Antibody substitutions against a bacterial ubiquinone-binding protein

The starting design is an antibody Fv, a pair of heavy and light variable domains, with no reliably predicted position on its target, a bacterial ubiquinone-binding protein. All structures, gains, losses and neutral effects here are computed estimates rather than measurements.

Target: MTEIERSALVMYSAEQMFDLVNDVASYPQFLPGCRGAEVIHSDAQTLEARLELSRAGIRQSFVTRNQLERPKSMTLTLVDGPFESFTGQWQFTPLSEDACKVTFTLAFSMKSRLIAAAAGKIFSDLANQMVAVMCERAEVIYGKPQ

Starting design: VH: QVQLQESGPGLVKPSETLSLTCTVSGFSVSSNNIHWVRQAPGKGLEWLGVIRSSGSTIYNTPFTSRLTISVDTSKNQFSLKLSSVTAADTAVYYCARITGSFNLHWGQGTLVTVSS VL: EIVLTQSPDFQSVTPKEKVTITCRASQSAGRSLHWYQQKPDQSPKLLIKHAFELESGIPSRFSGSGSGTDFTLTINSLEAEDAATYYCQQQYISPWTFGQGTKLEIK

Predicted starting complex, target first:
């Protein structure tokens, strides 16, 4: 079982950070190791998406169904992928109209020891970077506050 | 209850500075984001920039060298200054309150004509 | 910069018809796509926010759909009061941009 928790304080609203994280279709543009993203289903409460990751020549793909509570949180559950268990959550806690705390938690285990040895580091490395990458992306798409 | 009212000179000469104010009521100026948007006659809407509740600003790229958005909390006023104007700057100018939860209120707009 | 392209530019419509207006983004706007109605000499009025969410006080005949690059505003049974210009707007990537507008007129 791998468990990861990361957080950051940002000078962007909870709404801005939620919307940035929820734009899974853009992940290949900025998320390290992300080769593709496909939004399978999208409505006001749900986003189901496939991600394809690659690291050191190893490719892995998985599908999550995300339950959305804009702007407060999204809960990631596994639909398909190389995991025995997978749960994740983003939380966006307002500090003001223009600032929030972003928290990402992820807990997962791979289907087998062979898969864990071959590909487990792809997912743990990505998960550990996730909050920092989203903060960097926010500067690109929302601009730096003046 | 929330109200925004734009005011300004109506007519500005080319090369001069366009100066507008947005007088607000029904909300705290220190806890709200104010946007400026314009619309040339017969044309679409163009976002100019925002002053955030923190006092920080973000400007649309073509305007970064000419545009200043500011706030005077003692007067419940926001200001827009656009320098070196030309006829292309003739438009109806709006201020708008947009909160993080996307509660949106527009002012009535004020026409500014750039002409000699 | 995200360019928003609406279709059609203009449509003359009969009351009670279903009207569909599309907005295509040059790159993903996520769900941060909003729809406005503007009547002559009035400021824009918000109809739909975040692609799907009907603004309070807006009639249920208006609906929105889409995500990413393709978005649609639908008026399910047009009324005479719906004659106006409609704009999509993205509030995702700075600078915020508007579509060129779609003018609806009543036959």
């Amino acid at each position: 079982m791998t468990e990861i928790e990361r957080s950051a304080l940002v000078m962007y609203s909870a709404e801005q950070m939620f919307d940035l994280v929820n734009d899974v279709a853009s992940y290949p543009q900025f998320l390290p190791g992300c080769r593709g993203a496909e939004v399978i289903h999208s409505d006001a409460q749900t986003l189901e998406a496939r991600l394809e990751l690659s690291r050191a020549g190893i490719r892995q793909s998985f599908v999550t169904r995300n339950q959305l509570e804009r702007p407060k949180s999204m809960t990631l559950t596994l639909v398909d992928g190389p995991f025995e268990s997978f749960t994740g959550q983003w939380q966006f806690t307002p500090l003001s109209e223009d600032a929030c705390k972003v928290t990402f938690t992820l807990a997962f285990s791979m289907k087998s020891r062979l898969i864990a040895a071959a590909a487990g580091k792809i997912f743990s490395d990505l998960a550990n970077q996730m909050v920092a990458v989203m903060c960097e992306r926010a500067e690109v798409i929302y601009g730096k506050p003046q | 209850q929330v109200q925004l009212q734009e005011s300004g000179p109506g007519l500005v000469k080319p090369s001069e500075t366009l100066s507008l104010t947005c007088t607000v009521s029904g909300f705290s100026v220190s806890s709200n984001n104010i946007h400026w948007v314009r619309q040339a006659p017969g044309k679409g809407l163009e976002w100019l920039g925002v002053i955030r509740s923190s006092g920080s600003t973000i400007y649309n790229t073509p305007f970064t060298s000419r545009l200043t958005i500011s706030v005077d909390t003692s007067k419940n006023q926001f200001s827009l200054k656009l320098s070196s104007v030309t006829a292309a700057d003739t438009a109806v100018y709006y201020c708008a309150r947009i909160t993080g939860s996307f509660n949106l209120h527009w002012g009535q707009g004020t026409l500014v004509t750039v002409s000699s | 910069e995200i360019v928003l392209t609406q279709s059609p530019d203009f449509q003359s419509v009969t009351p009670k018809e279903k009207v569909t207006i599309t907005c295509r983004a040059s790159q993903s706007a996520g769900r941060s796509l909003h729809w406005y109605q503007q009547k002559p000499d009035q400021s824009p009025k918000l109809l739909i926010k975040h692609a799907f969410e009907l603004e309070s006080g807006i009639p249920s005949r208006f609906s929105g759909s889409g995500s990413g690059t393709d978005f649609t505003l639908t008026i399910n049974s047009l009324e005479a009061e719906d004659a106006a210009t409609y704009y999509c707007q993205q509030q995702y990537i700075s600078p915020w941009t508007f579509g060129q507008g779609t003018k609806l007129e009543i036959k």

Residues are numbered sequentially along each chain, not by an antibody convention. The CDRs are the antibody's binding loops.

Problem: Are N to K at heavy position 32, A to M at light 51 and I to V at light 93 tolerated without loss of predicted affinity? The original residues have no assignable contacts.

Solution: Yes, and predicted affinity even improves greatly. A defined complex emerges, with heavy K32 grazing target E97, light M51 target S42 and light V93 target I141. Lysine may suit the acidic E97, but this design cannot separate the three effects. All are carried forward.

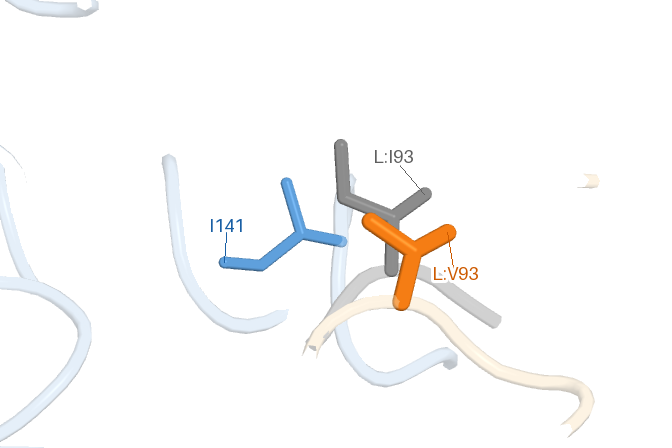
I to V at light 93 beside target I141, with the old side chain gray, the new one orange and the target blue. Only one of the repeated predictions is pictured each time, with dashes for its possible hydrogen bonds; the text goes by what most predictions agree on, which may be fewer bonds.

Problem: What do S to H at heavy 54, S to Y at heavy 56 and M to D at light 51 do to the modelled strength of the complex? The old residues brush target D98, Q146 and S42, respectively.

Solution: They are predicted to weaken it greatly. The antibody's placement becomes uncertain, perhaps because the rings crowd CDR-H2 or the aspartate repels target D43.

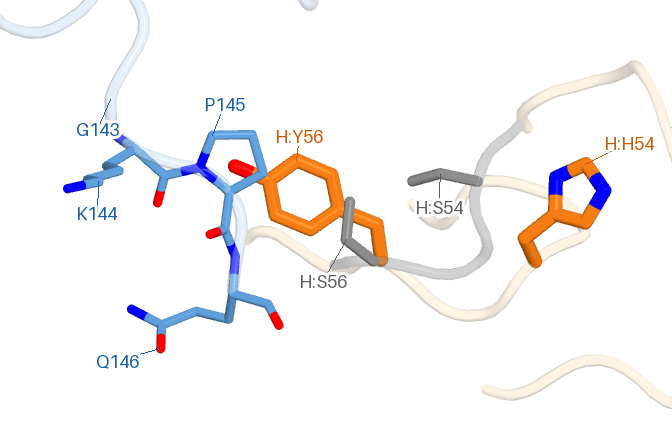
S to H at heavy 54 and S to Y at heavy 56, overlaid on the earlier complex near target G143 to Q146.

Problem: Is it true that N to W at heavy 33 and R to Y at light 31 would leave predicted binding unaffected? Heavy N33 grazes target E97, while light R31 hydrogen-bonds to target S42 and the backbone of D43 and T46.

Solution: No, predicted binding drops steeply, and no dependable complex forms. Large aromatics may fit these polar surroundings poorly, though either could be responsible.

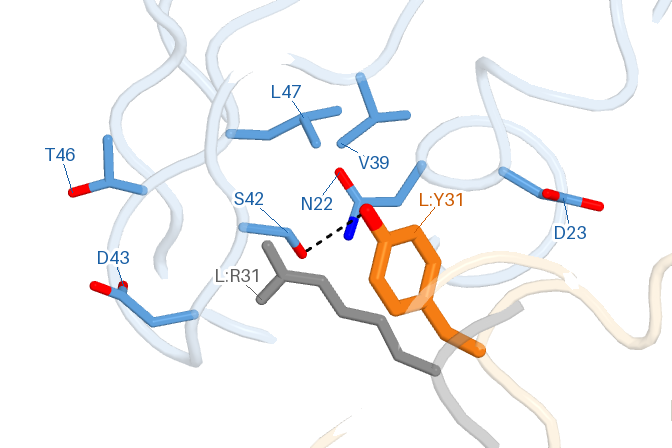
R to Y at light 31, near target S42, D43 and T46.

Problem: Heavy S53 hydrogen-bonds to target D98 through both backbone and side chain. Rank S to Y at heavy 53 against the best design so far: which is expected to bind more strongly?

Solution: The best design so far, by a wide computed margin. The variant cannot be placed reliably. Tyrosine keeps a hydroxyl, but probably holds it too far out for this close approach to D98.

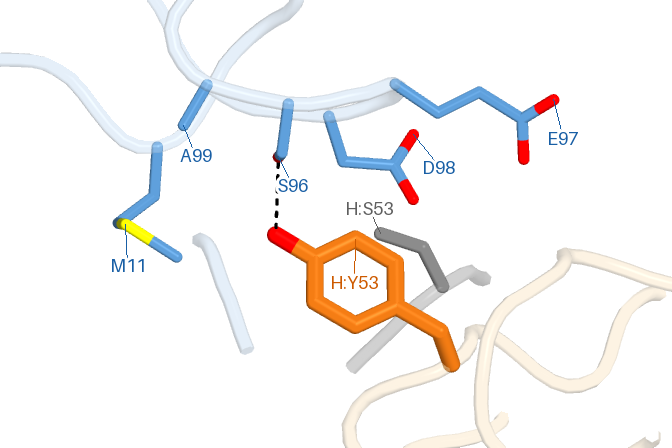
S to Y at heavy 53, near target M11, E97 and D98.

Problem: Are S to D at heavy 54 and S to I at light 94 tolerated without loss of predicted affinity? The serines just reach target D98 and I141, respectively.

Solution: Yes, and predicted affinity improves. Light I94 rests against target I141 and Y142 and bonds backbone to backbone with I141, while heavy D54 skims target M11. Elsewhere, heavy N33, T57 and I58 gain contacts with target D98, Q146 and P145, respectively, and light F52 leaves target S42. Covering a hydrophobic patch plausibly helps, although neither substitution is tested alone. Both are kept.

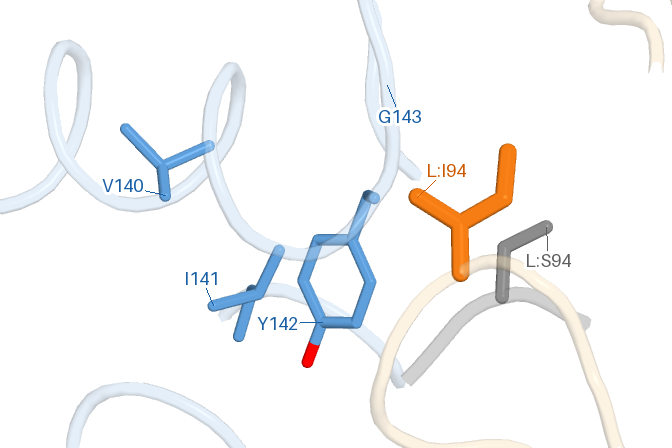
S to I at light 94, near target I141 and Y142.

Problem: Light H50 lies against target R70 and hydrogen-bonds to it. What does H to W at light 50 do to the modelled strength of the complex?

Solution: It weakens it sharply in the prediction, leaving the arrangement unresolved. The larger ring may not fit the space beside R70.

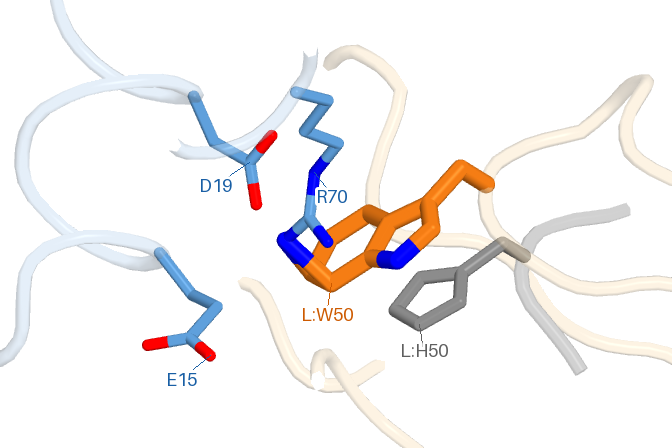
H to W at light 50, near target E15, D19 and R70.

Problem: Would R to L at heavy 52, Y to W at light 92 and V to K at light 93 leave predicted binding unaffected? Heavy R52 bonds to the backbone of target M11 and D98 and touches P145. Light Y92 nestles among target D19, L20, I141 and Y142 and bonds to D23. Light V93 leans on target I141.

Solution: No, predicted binding falls heavily, with no clear docking position. Leucine loses arginine's hydrogen-bond donors, tryptophan lacks tyrosine's hydroxyl, and lysine puts charge beside a hydrophobic residue. Any of these could matter.

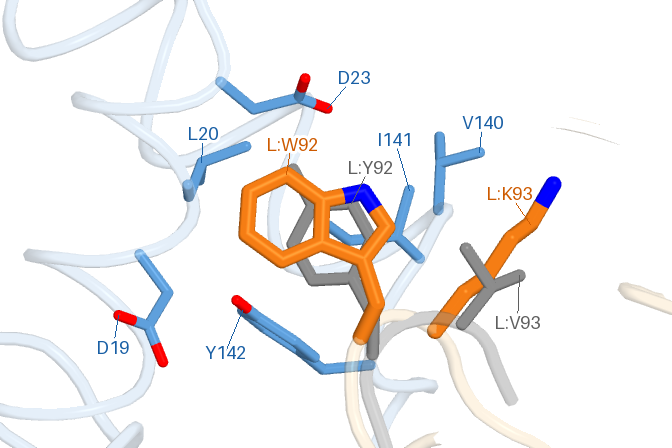
Y to W at light 92 and V to K at light 93, overlaid on the earlier complex near target D23, I141 and Y142.

Problem: Heavy T57 bonds backbone to backbone with target Q146, and heavy R97 forms a salt bridge with target E97. Which is expected to bind more strongly, a design with T to H at heavy 57 and R to D at heavy 97, or the best design so far?

Solution: The best design so far is predicted to be much stronger. Heavy H57 keeps the backbone bond and adds packing against target Q146, but heavy D97 has no lasting target contact. Heavy N33 loses its bonds to target E97, and light Y92 leaves target D19. Reversing the charge opposite E97 is the likelier cause, though it is not isolated.

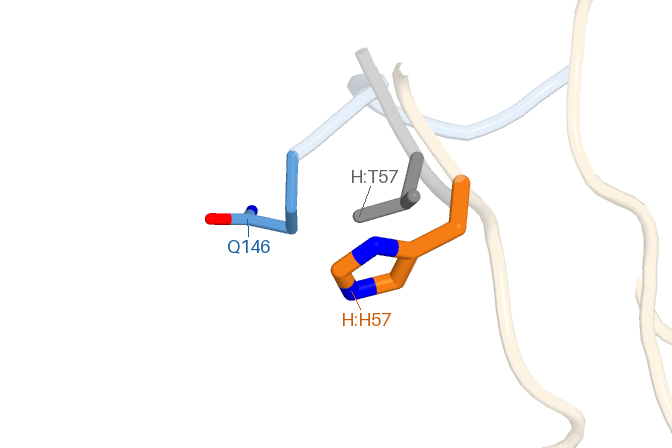
T to H at heavy 57, beside target Q146.

Problem: Are S to I at heavy 31, H to F at light 50 and I to M at light 94 tolerated without loss of predicted affinity? The serine brushes target E97, the histidine bonds to target R70, and the isoleucine covers target I141 and Y142.

Solution: No, much predicted affinity is lost, along with a definite placement. Nonpolar groups beside charged target residues may be costly, or flexible methionine may fit less snugly than isoleucine.

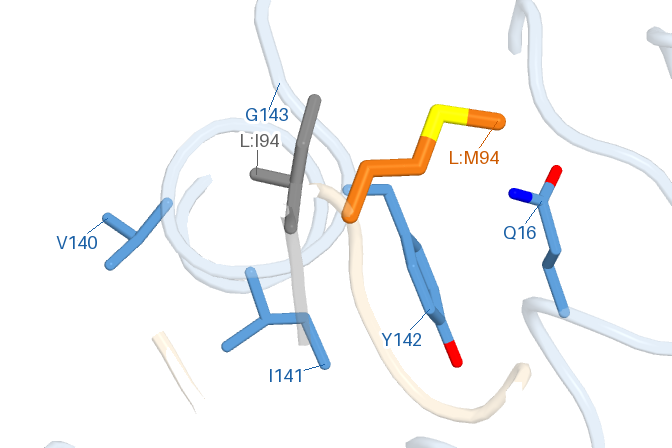
I to M at light 94, overlaid on the earlier complex near target I141 and Y142.

Problem: What do K to N at heavy 32 and I to V at heavy 34 do to the modelled strength of the complex? The lysine only grazes target E97, and the isoleucine makes no consistent target contact.

Solution: The modelled complex becomes far weaker and poorly defined. Such sparse contacts do not explain this, although lost charge or altered support for CDR-H1 might.

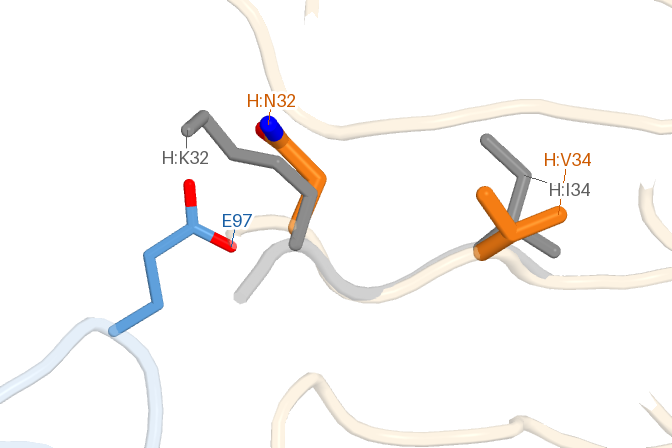
K to N at heavy 32 and I to V at heavy 34, overlaid on the earlier complex near target E97.

Problem: Is it true that K to N at heavy 32, R to Q at light 31 and I to P at light 94 would leave predicted binding unaffected? The lysine skims target E97, the arginine bonds to target S42 and D43, and the isoleucine holds target I141 and Y142.

Solution: No, predicted binding drops greatly, and new contacts cannot be assigned. Removing positive charges near an acidic surface could contribute, as could proline, which constrains the loop and lacks a backbone NH.

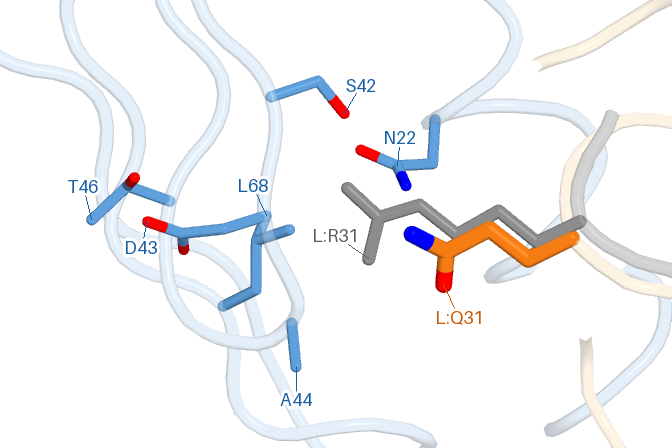
R to Q at light 31, overlaid on the earlier complex near target S42 and D43.

Problem: Rank R to T at light 31 against the best design so far: which is expected to bind more strongly? The arginine hydrogen-bonds to target S42 and the backbone of D43.

Solution: Neither; the predictions look equivalent. Threonine only brushes target D19 and N22, so the arginine's bonds seem dispensable, perhaps because water replaces them readily. Light R31 stays.

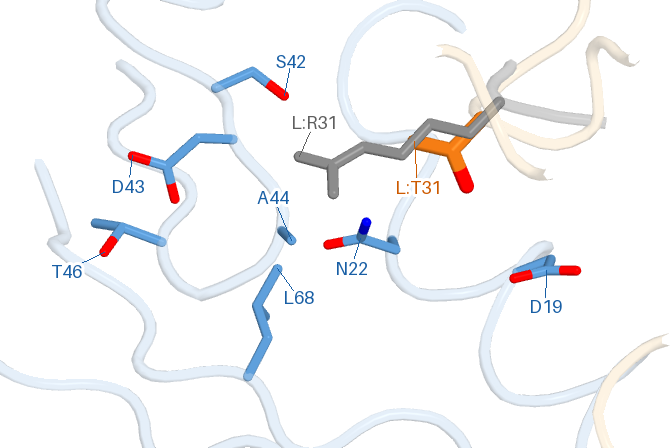
R to T at light 31, near target D19, N22, S42 and D43.

Problem: Are N to Y at heavy 33, S to Y at light 28 and F to V at light 52 tolerated without loss of predicted affinity? The asparagine bonds to target E97 and D98, the serine grazes target D23, and the phenylalanine rests on target A44.

Solution: No, predicted affinity falls sharply, and the antibody finds no settled position. Both designs with an aromatic at heavy 33 fare badly, suggesting crowding, but both carry other substitutions.

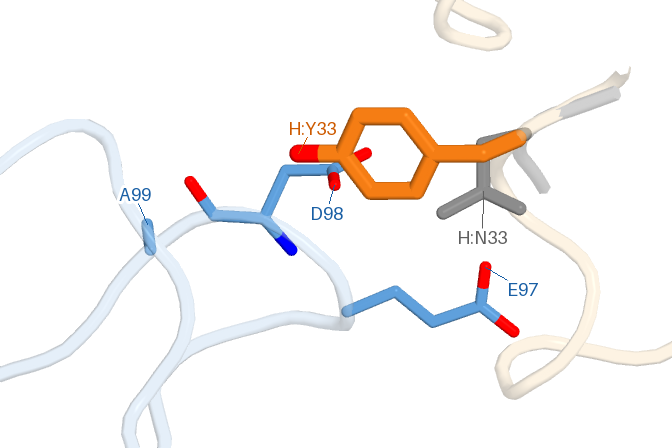
N to Y at heavy 33, overlaid on the earlier complex near target E97 and D98.

Problem: Heavy S101, in CDR-H3, lightly touches target E15 and R70. What does S to T at heavy 101 do to the modelled strength of the complex?

Solution: Nothing notable is predicted. Threonine still skims target E15, and its extra methyl group apparently neither clashes nor adds useful packing. The serine stays.

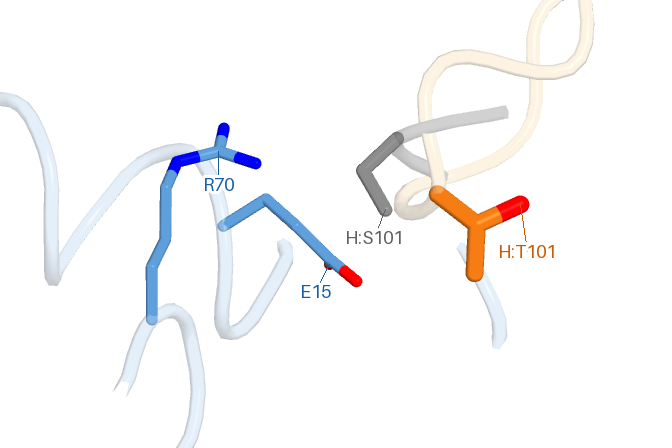
S to T at heavy 101, near target E15 and R70.

Problem: Would K to N at heavy 32, on its own, leave predicted binding unaffected? The lysine has only a glancing contact with target E97.

Solution: No, predicted binding drops steeply, and the placement becomes unreliable. This substitution alone could therefore account for both earlier losses that include it. Direct contact explains little, so the lysine may act through longer-range attraction to target E97 and D98 or by shaping CDR-H1.

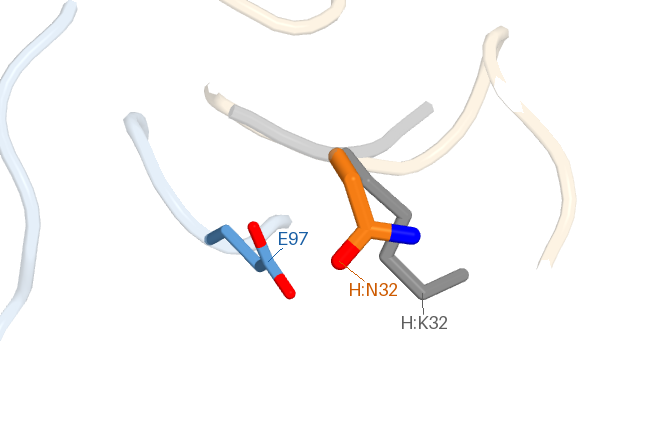
K to N at heavy 32, overlaid on the earlier complex near target E97.

Problem: Rank R to T at light 31 plus V to I at light 93 against the best design so far: which is expected to bind more strongly? The arginine bonds to target S42 and D43, and the valine rests on target I141.

Solution: Neither is predicted to lead. Light T31 makes no persistent target contact, while light I93 meets target I141 as valine does. Either branched side chain seems to serve, suggesting that the earlier switch to valine matters little. Neither substitution is kept.

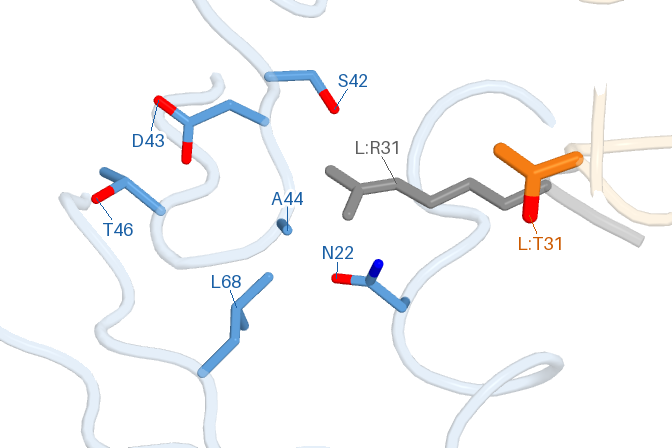
R to T at light 31, near target N22, S42 and D43.

Problem: Heavy L104, in CDR-H3, has no regular contact with the target. Is L to Q at heavy 104 tolerated without loss of predicted affinity?

Solution: Yes, and predicted affinity improves, although glutamine makes no regular contact either. Heavy R52 gains a salt bridge with target D98, and the backbone of heavy G100 bonds to target R70. Light H50 releases R70, and heavy N33 loses its side-chain bond to target E97. The effect seems indirect, perhaps a shift in CDR-H3. The substitution is kept.

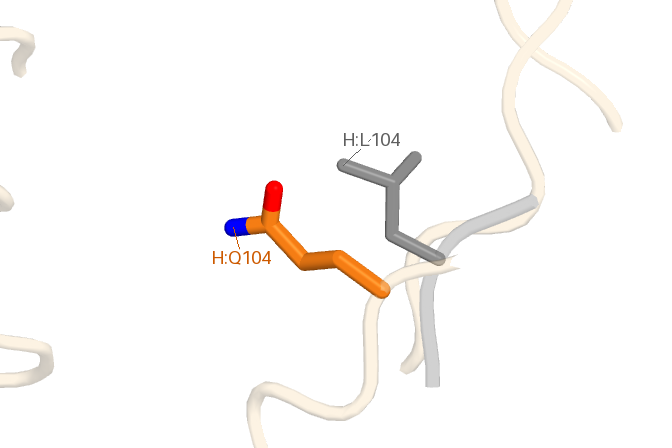
L to Q at heavy 104, with no target residue close enough to draw.

This last design is the best overall and is predicted to bind far better than the start. It carries heavy K32, D54 and Q104 and light M51, V93 and I94.

Final design: VH: QVQLQESGPGLVKPSETLSLTCTVSGFSVSSKNIHWVRQAPGKGLEWLGVIRSDGSTIYNTPFTSRLTISVDTSKNQFSLKLSSVTAADTAVYYCARITGSFNQHWGQGTLVTVSS VL: EIVLTQSPDFQSVTPKEKVTITCRASQSAGRSLHWYQQKPDQSPKLLIKHMFELESGIPSRFSGSGSGTDFTLTINSLEAEDAATYYCQQQYVIPWTFGQGTKLEIK

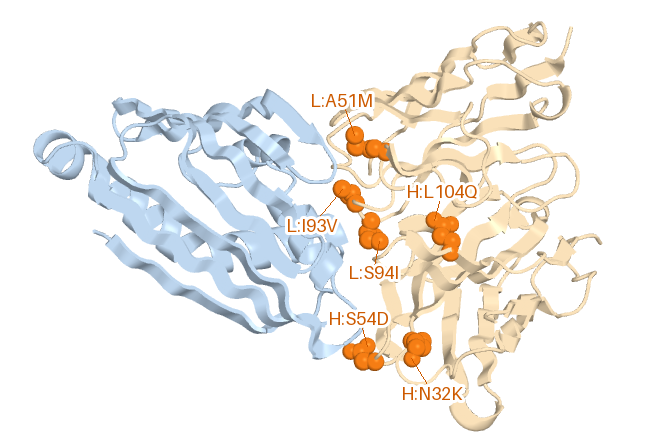
The final complex, with the target pale blue, the antibody pale orange and side chains that differ from the start as orange spheres.

The predictions favor positive charge and compact polar groups around the target's acidic E97 and D98: arginines at heavy 52 and 97 for salt bridges, lysine at heavy 32 nearby, and heavy N33 and S53 for hydrogen bonds. At target I141 and Y142 they favor hydrophobic cover from valine or isoleucine at light 93, isoleucine at light 94 and tyrosine at light 92, which also bonds to target D23. Heavy T57 and I58 hold the target's tail at Q146 and P145, and heavy G100 and F102 meet target R70. Away from direct contact, glutamine is preferred to leucine at heavy 104.

Light 31 and heavy 101 both accept threonine with little predicted change. The clearest things to avoid are asparagine at heavy 32, tyrosine at heavy 53 and tryptophan at light 50. An acid at heavy 97 and aromatics at heavy 33 also look unfavorable, though that evidence comes only from combined substitutions.